Engineer: The target is a bacterial universal stress protein: MVKYTHILVASDFTDNSGMVIKKAEELAKQMGSHLSLLHVVEPLPGYGYAFVGSAEIELQLVEEAKRQLAKLGKQLNVKDNDQYVEVGPTKIEITRVAEEIGADLIIVGSHGRHGLSNLLGSTANAVIHNADCDVLTVRLKDKI

The starting antibody Fv is: VH: QVQLQQPGAELVKPGASVKLSCKASGYTKTGNIMHWVKQRPGHGLEWIGEINLRKDKANYNEKIQKKATLTADKSSSTAFMQLSSLTSEDSAVYYCARKLSGAGLGVWGAGTTVTVSS VL: DILLTQSPAILSVSPGERVSFSCRASQSVDMILHWYQQRTNGSPRLLIKYYFILLSGIPSRFSGSGSGTDFTLSINSVESEDIANYYCQQDYKYPWTFGSGTKLEIK

The two are predicted to dock like this:
Amino acid sequence: MVKYTHILVASDFTDNSGMVIKKAEELAKQMGSHLSLLHVVEPLPGYGYAFVGSAEIELQLVEEAKRQLAKLGKQLNVKDNDQYVEVGPTKIEITRVAEEIGADLIIVGSHGRHGLSNLLGSTANAVIHNADCDVLTVRLKDKI
Amino acid sequence: QVQLQQPGAELVKPGASVKLSCKASGYTKTGNIMHWVKQRPGHGLEWIGEINLRKDKANYNEKIQKKATLTADKSSSTAFMQLSSLTSEDSAVYYCARKLSGAGLGVWGAGTTVTVSS
Amino acid sequence: DILLTQSPAILSVSPGERVSFSCRASQSVDMILHWYQQRTNGSPRLLIKYYFILLSGIPSRFSGSGSGTDFTLSINSVESEDIANYYCQQDYKYPWTFGSGTKLEIK
């Protein structure tokens, strides 16, 4: 029987993230796994970011992400030490954090509400190809 | 604040070995990977390899002769690099470094100057 | 190995001038290029990660741009404390490599 000891779930704080988080919580309970939460703040080049207070804007985004992740961690009984906010490309940061914290399962959503529902999103695809551990993609079914 | 402590200098004879240390202090949730970088006088920076302090797993720059061996002491957050069969080409400053947040090496030691002379 | 070619080797400018440092990769490194400053007798200092993201505590006069194979570090008004060597570095593909560096001098 496969047993995961440390699950990392990535959240983008969208409406669909609740489905991904719920699946991760259920699996962690079933297996007695340690659960860690990750959100990646992904700044966009070429916006006003490079011209006006980009470090200040990044700090504000990071602090807001920390507050939102803390609310989620409280709901899931995930301690602050197991909550991660990172700045960079989402597809890269997920696999990097998983390796550094020793996660043996990564949980992500498959893709959003695009008209290409049969295709993996770029983040999920990159995580599957680059991760050194198992990856579970939570299928986002019919939208409400 | 994360800090990396390295001894300042080592004087060694050709053919000998030396073991360099890098001790991490301060708190971090991530950054369990210690990197080693060589800088010869008048030259740029060369990546030697990395070691995951949690997993005790190393990756090396395969173009460098099997000159370096990376090890770690998980309990003391200390990484080690042993350099063997030293020649004058090994005279350099050796830095340890680690990521702080995201990619890129955000924290650096002061470097150990290794001088190989007869 | 991914070769990073920095040009020019030496930049000589007057205080207050704008300066740009070039780094060209032998193949695409996506966004995974970083910039470091190294002052005389000092350790390297990370300035910019992922080619454009400025680290906390780095002056806003520094900026980065580029994509894929061509990257630029800029200082919009050079100050005397900016005298240093500047290196680019990629960790997209093993082995990780640094550029040869560009030395900034003040006239």
């Amino acid at each position: 029987m496969v047993k995961y000891t440390h699950i990392l779930v990535a959240s983008d704080f969208t409406d669909n993230s609740g489905m991904v988080i719920k699946k991760a919580e259920e699996l962690a309970k079933q297996m007695g796994s340690h659960l860690s939460l990750l959100h990646v703040v992904e700044p966009l080049p070429g916006y006003g970011y490079a011209f006006v207070g980009s470090a200040e804007i990044e700090l504000q985004l990071v602090e807001e992400a920390k507050r939102q992740l803390a609310k989620l961690g409280k709901q899931l009984n995930v301690k602050d030490n197991d909550q991660y906010v990172e700045v960079g490309p989402t597809k890269i940061e997920i696999t990097r954090v998983a390796e550094e914290i020793g996660a043996d399962l990564i949980i992500v959503g498959s893709h959003g509400r695009h008209g290409l529902s049969n295709l993996l999103g770029s983040t999920a695809n990159a995580v599957i190809h680059n991760a050194d551990c198992d990856v579970l993609t939570v299928r986002l079914k019919d939208k409400i | 604040q994360v800090q990396l402590q390295q001894p300042g200098a080592e004087l060694v004879k050709p053919g000998a070995s030396v073991k360099l240390s890098c001790k991490a202090s301060g708190y971090t949730k991530t950054g369990n990977i210690m990197h080693w970088v060589k800088q010869r006088p008048g030259h740029g920076l060369e990546w030697i390899g990395e070691i995951n302090l949690r997993k005790d797993k190393a990756n090396y720059n395969e173009k460098i002769q099997k000159k370096a061996t990376l090890t770690a002491d998980k309990s003391s957050s200390t990484a080690f690099m042993q350099l063997s069969s030293l020649t004058s080409e090994d005279s350099a400053v050796y830095y340890c470094a680690r990521k702080l947040s995201g990619a890129g090496l955000g924290v650096w030691g002061a470097g150990t100057t290794v001088t190989v002379s007869s | 190995d991914i070769l990073l070619t920095q040009s020019p080797a030496i930049l000589s400018v007057s205080p207050g001038e704008r300066v740009s440092f070039s780094c060209r990769a032998s193949q695409s490194v996506d966004m995974i290029l970083h910039w470091y400053q190294q002052r005389t007798n000092g350790s390297p200092r990370l300035l910019i990660k992922y080619y454009f993201i400025l680290l906390s505590g780095i002056p806003s006069r520094f900026s980065g741009s580029g994509s894929g194979t061509d990257f630029t570090l800029s200082i919009n008004s050079v100050e005397s404390e900016d005298i240093a060597n500047y290196y680019c570095q990629q960790d997209y593909k093993y082995p990780w490599t640094f550029g040869s560096g560009t030395k900034l001098e003040i006239k």

Where does it sit?

Analyst: Across a target helix carrying Ile92, Glu93, Arg96, Glu99 and Glu100, a strand with Tyr84 and Glu86, and loops around Pro43, Asp80 and Pro89. Numbering runs sequentially along each chain, not by an antibody scheme. All structures and outcomes here are computed, with no experimental check.

Engineer: Is heavy-chain Lys99Arg + Ala103Tyr better, worse or the same as the start?

Analyst: Predicted better, and it becomes the baseline. Both CDR-H3 positions previously only graze the target. Arginine now forms a salt bridge with target Glu100, while tyrosine lies against target Ile92 and Arg96. Greater reach plausibly helps, outweighing a lost hydrogen bond from heavy-chain Gly102 to target Glu86.

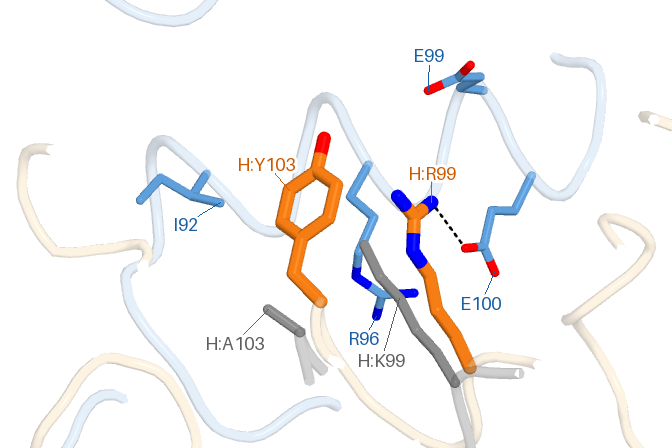
Heavy-chain Lys99Arg + Ala103Tyr near target Ile92, Arg96, Glu99 and Glu100, with old side chains gray, new ones orange and target residues blue. The close-ups each come from a single predicted structure, whose polar contacts are dashed; the discussion ignores those that don't recur across predictions.

Engineer: With heavy-chain Lys29Pro + Tyr103Gln, does the hold change?

Analyst: Yes, it is predicted to weaken. In CDR-H1, lysine hydrogen-bonds to the backbone of target Asp80 and Gln83; proline cannot, and keeps only the contact with target Tyr84. Glutamine retains target Arg96 but loses Ile92. Either loss could matter.

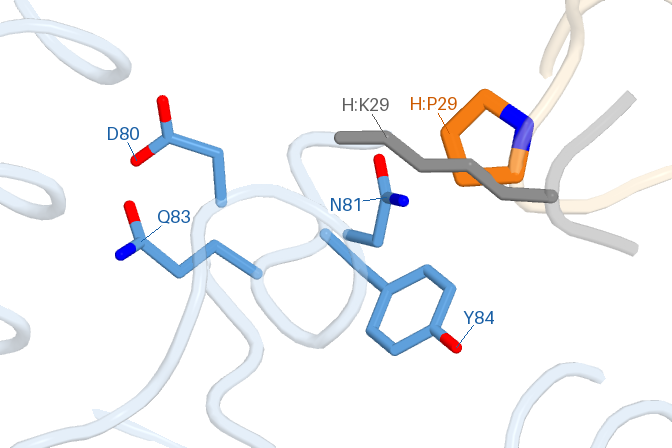
Heavy-chain Lys29Pro near target Asp80, Asn81, Gln83 and Tyr84.

Engineer: Is heavy-chain Gly102Ala + light-chain Ile53Arg likely to gain or lose affinity?

Analyst: Likely to lose a great deal. In the baseline, the glycine skims target Glu86, Glu93 and Arg96, and the CDR-L2 isoleucine rests on target Pro43. The variant has no reliable predicted placement, so contacts cannot explain the drop.

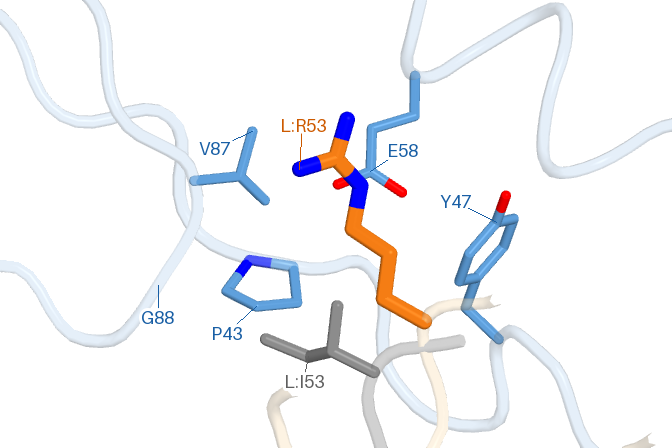
Light-chain Ile53Arg near target Pro43, Val87 and Gly88.

Engineer: Should heavy-chain Tyr27Phe + light-chain Asp91Asn count as a downgrade?

Analyst: No, a predicted upgrade, and both carry forward. Removing the tyrosine hydroxyl costs a hydrogen bond to target Asn81, and light-chain position 91 has no lasting target contact either way. The contacts don't account for this gain.

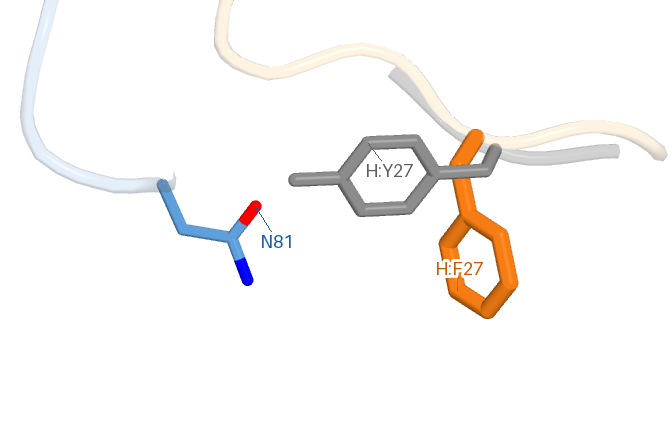
Heavy-chain Tyr27Phe near target Asn81.

Engineer: Does heavy-chain Gly31Asp + Tyr103Val improve binding?

Analyst: No, a large predicted regression. Glycine's backbone hydrogen bond to target Glu100 disappears, and aspartate brings a negative charge toward that acidic residue. Valine touches target Arg96 but no longer Ile92, perhaps being too short. Heavy-chain Ser101 also loses its bond to target Glu86.

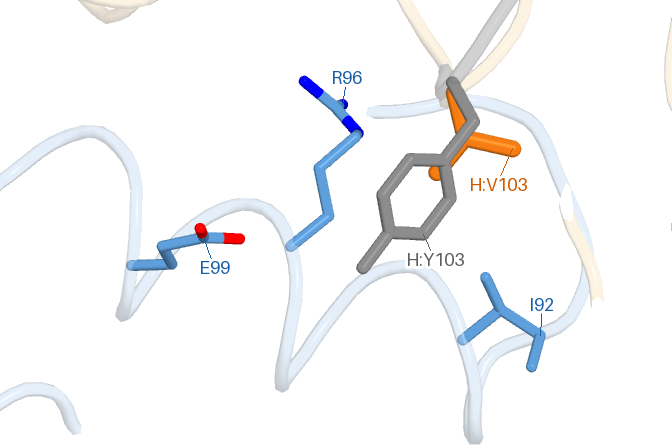
Heavy-chain Tyr103Val near target Ile92, Arg96 and Glu99.

Engineer: Is heavy-chain Thr30Asn + light-chain Ile32Tyr predicted to be the better binder?

Analyst: No, predicted worse. Threonine sits against target Tyr84 and Glu100, whereas the more polar asparagine keeps only Tyr84. The tyrosine meets target Ile92 as isoleucine did, but nearby light-chain Asp30 loses a salt bridge to target Lys91.

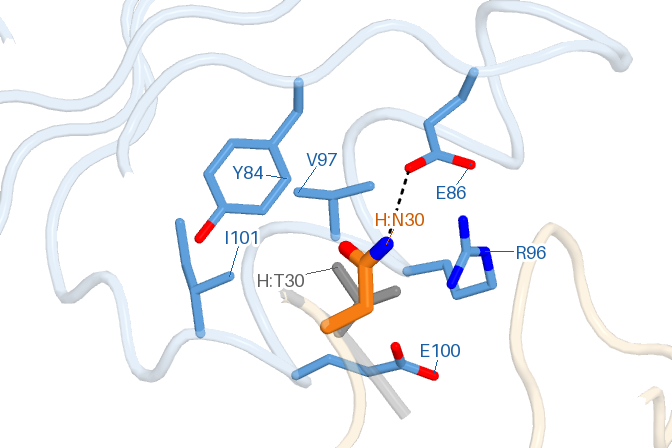
Heavy-chain Thr30Asn near target Tyr84 and Glu100.

Engineer: Is heavy-chain Gly31Leu + Asn52Ile + light-chain Tyr50Leu better, worse or the same?

Analyst: Predicted far worse. Light-chain Tyr50 covers target Gly88, Pro89, Ile92 and Glu93, also hydrogen-bonding to Glu93. Leucine, without ring or hydroxyl, meets only target Val87. Heavy-chain position 31 again loses its bond to target Glu100, while position 52 remains marginal. The binder shifts, pulling heavy-chain Lys29 off target Asp80, Asn81 and Tyr84.

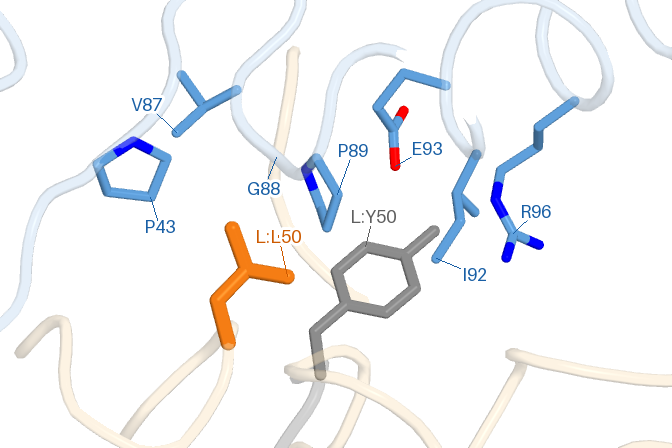
Light-chain Tyr50Leu near target Val87, Gly88, Pro89, Ile92 and Glu93.

Engineer: If we swap in heavy-chain Arg54Val + Tyr103Arg, does it hold any differently?

Analyst: Not really; the prediction is about level, so the baseline stays. Valine gives up the packing against target Ile101, while heavy-chain Arg99 gains a salt bridge to target Glu99. Arginine at 103 spans target Ile92 and Arg96 as tyrosine does, suggesting that reach matters more there than an aromatic ring.

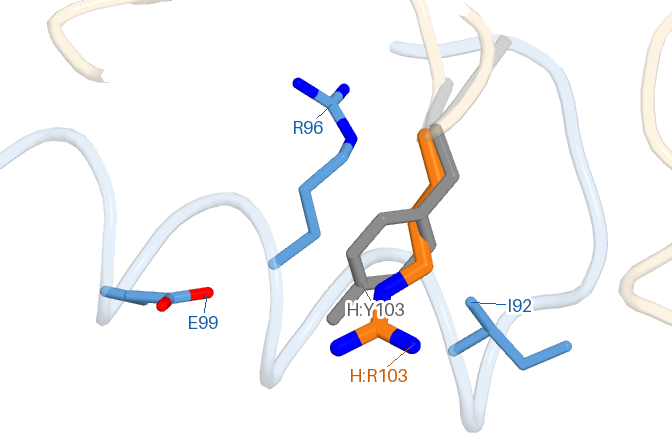
Heavy-chain Tyr103Arg near target Ile92, Arg96 and Glu99.

Engineer: Would heavy-chain Asn32Ala + Ser101Ile gain or lose affinity?

Analyst: It is expected to lose heavily. Asparagine hydrogen-bonds to the backbone of target Glu100, and serine to target Glu86. Neither nonpolar replacement can do that, although isoleucine rests against Glu86. Heavy-chain Gly31 loses its bond too, so the polar network probably loosens as a whole.

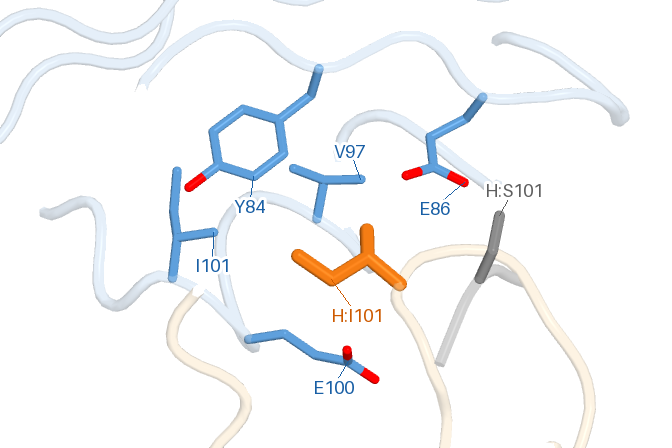
Heavy-chain Ser101Ile near target Tyr84, Glu86 and Glu100, with the old binder overlaid on the new pose.

Engineer: Is heavy-chain Ile33Val + Gly102Val a downgrade?

Analyst: Yes, a steep one in the model. Valine at 33 settles against target Glu100, and position 102 still only brushes the target. Yet light-chain Tyr50 loses its packing on target Ile92 and Glu93, and light-chain Lys49 its bond to the target Val87 backbone. A branched side chain replacing glycine may disturb how CDR-H3 fits.

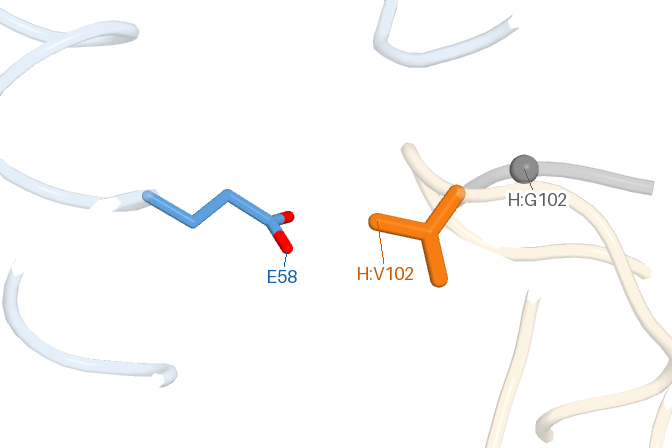
Heavy-chain Gly102Val near target Glu58, with the old binder overlaid on the new pose.

Engineer: Does heavy-chain Gly102Tyr + light-chain Ile53Thr represent an improvement?

Analyst: No, a large predicted regression. Tyrosine finds no firm contact, threonine loses isoleucine's nonpolar contact with target Pro43, and the binder moves, breaking links to target Glu86, Lys91 and Ile101. Alanine, valine and tyrosine at 102 all accompany large drops, suggesting a need for glycine's smallness or flexibility, though each comes with another mutation.

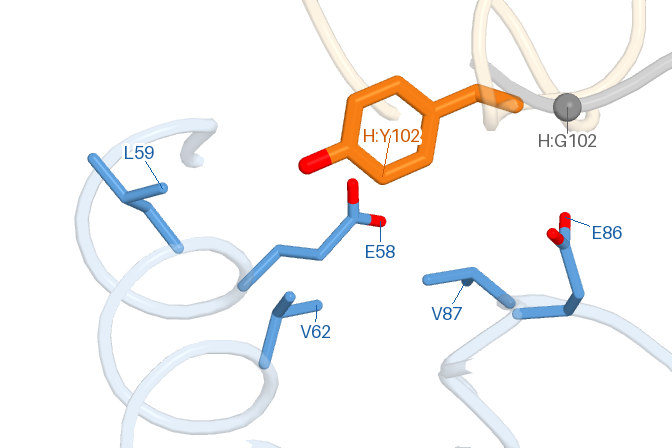
Heavy-chain Gly102Tyr near target Glu58, Glu86 and Val87, with the old binder overlaid on the new pose.

Engineer: Is heavy-chain Ile33His + Leu100Val + light-chain Trp96Leu the better binder?

Analyst: Yes, predicted better, and this is the new baseline. Isoleucine only skims target Glu99, whereas histidine hydrogen-bonds to it, joined by heavy-chain Asn52. The backbone bond to target Glu100 passes from heavy-chain Gly31 to Asn32. A polar partner plausibly suits this acidic patch, but the other mutations, with no steady target contact before or after, could contribute indirectly.

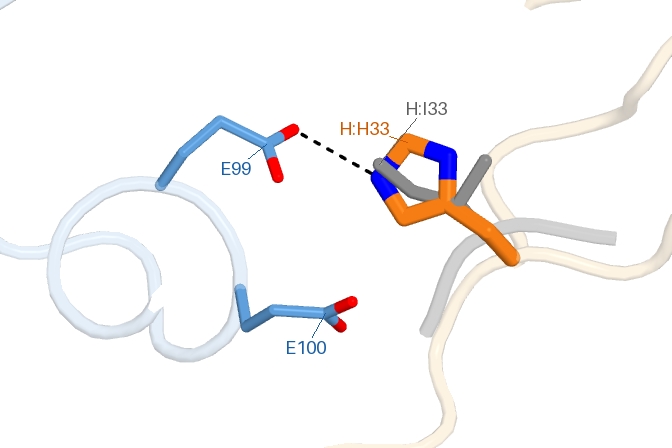
Heavy-chain Ile33His near target Glu99 and Glu100.

Engineer: Is heavy-chain Arg54Tyr + Ser101Ala + light-chain Met31Tyr better, worse or the same?

Analyst: Predicted much worse. In this baseline, Arg54 in CDR-H2 hydrogen-bonds to the backbone of target Glu99 and Glu100 and lies against target Ile101 and Gly102. Tyrosine keeps none of that, perhaps significant now that the arginine is more engaged. Alanine drops serine's faint contacts. The light-chain tyrosine trades target Ile92 for Pro43 as the binder shifts.

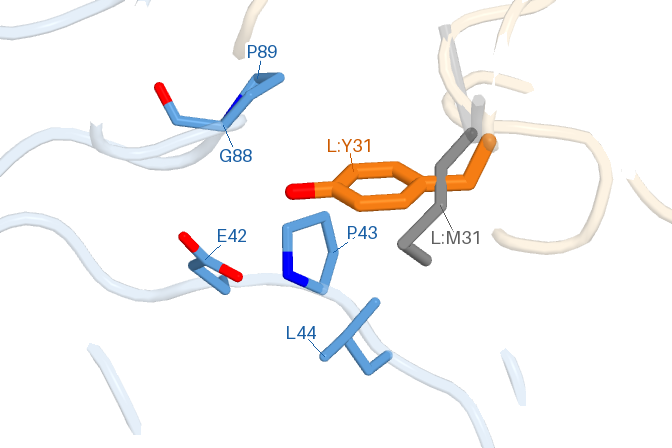
Light-chain Met31Tyr near target Pro43 and Pro89, with the old binder overlaid on the new pose.

Engineer: With heavy-chain Lys29Thr + Arg99Asp, does the hold change?

Analyst: Yes, it is predicted to weaken sharply. Threonine, like proline, keeps target Tyr84 but misses the Asp80 and Gln83 backbone. Arginine forms salt bridges with target Glu99 and Glu100, despite sitting near positive target Arg96. Aspartate loses them and puts a like charge beside Glu100, where repulsion is likely.

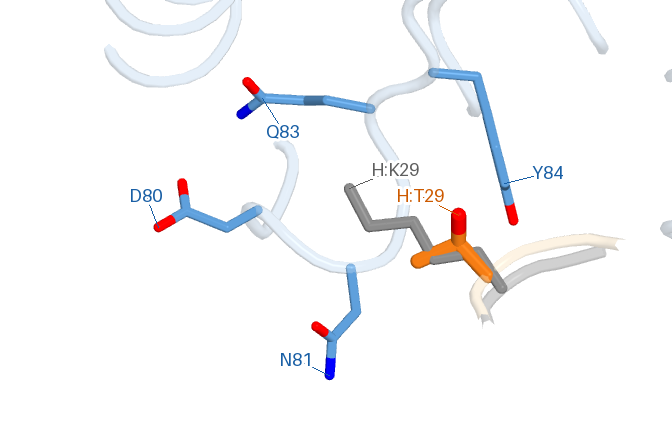
Heavy-chain Lys29Thr near target Asp80, Asn81, Gln83 and Tyr84.

Engineer: Which design comes out best?

Analyst: The one with heavy-chain Tyr27Phe + Ile33His + Lys99Arg + Leu100Val + Ala103Tyr and light-chain Asp91Asn + Trp96Leu. It is predicted to be far better than the start, with a confidently modelled interface: VH: QVQLQQPGAELVKPGASVKLSCKASGFTKTGNHMHWVKQRPGHGLEWIGEINLRKDKANYNEKIQKKATLTADKSSSTAFMQLSSLTSEDSAVYYCARRVSGYGLGVWGAGTTVTVSS VL: DILLTQSPAILSVSPGERVSFSCRASQSVDMILHWYQQRTNGSPRLLIKYYFILLSGIPSRFSGSGSGTDFTLSINSVESEDIANYYCQQNYKYPLTFGSGTKLEIK

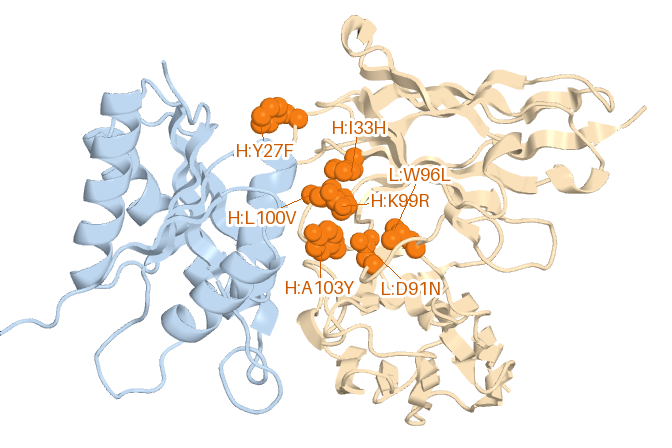
The final complex, with the target pale blue, the binder pale orange and side chains that differ from the start as orange spheres.

Engineer: So what does this target want?

Analyst: Mutations come in groups, so individual roles are inferred. The predictions favor positive charge and hydrogen-bond donors around target Glu99 and Glu100, supplied by heavy-chain Arg99, Asn32, His33, Asn52 and Arg54. They favor a long side chain at heavy-chain 103, tyrosine or possibly arginine, spanning target Ile92 and Arg96. Heavy-chain Lys29 reaches the target backbone at Asp80 and Gln83, and heavy-chain Thr30 sits against target Tyr84 and Glu100.

On the light chain, they favor Tyr50, for its ring and its hydrogen bond to target Glu93, and nonpolar Met31, Ile32, Phe52 and Ile53 over the target's prolines and Ile92. They disfavor acidic residues facing target Glu100, shortening heavy-chain Lys29, stripping polar groups from heavy-chain Asn32 and Ser101 together, and replacing the glycines at heavy-chain 31 and 102.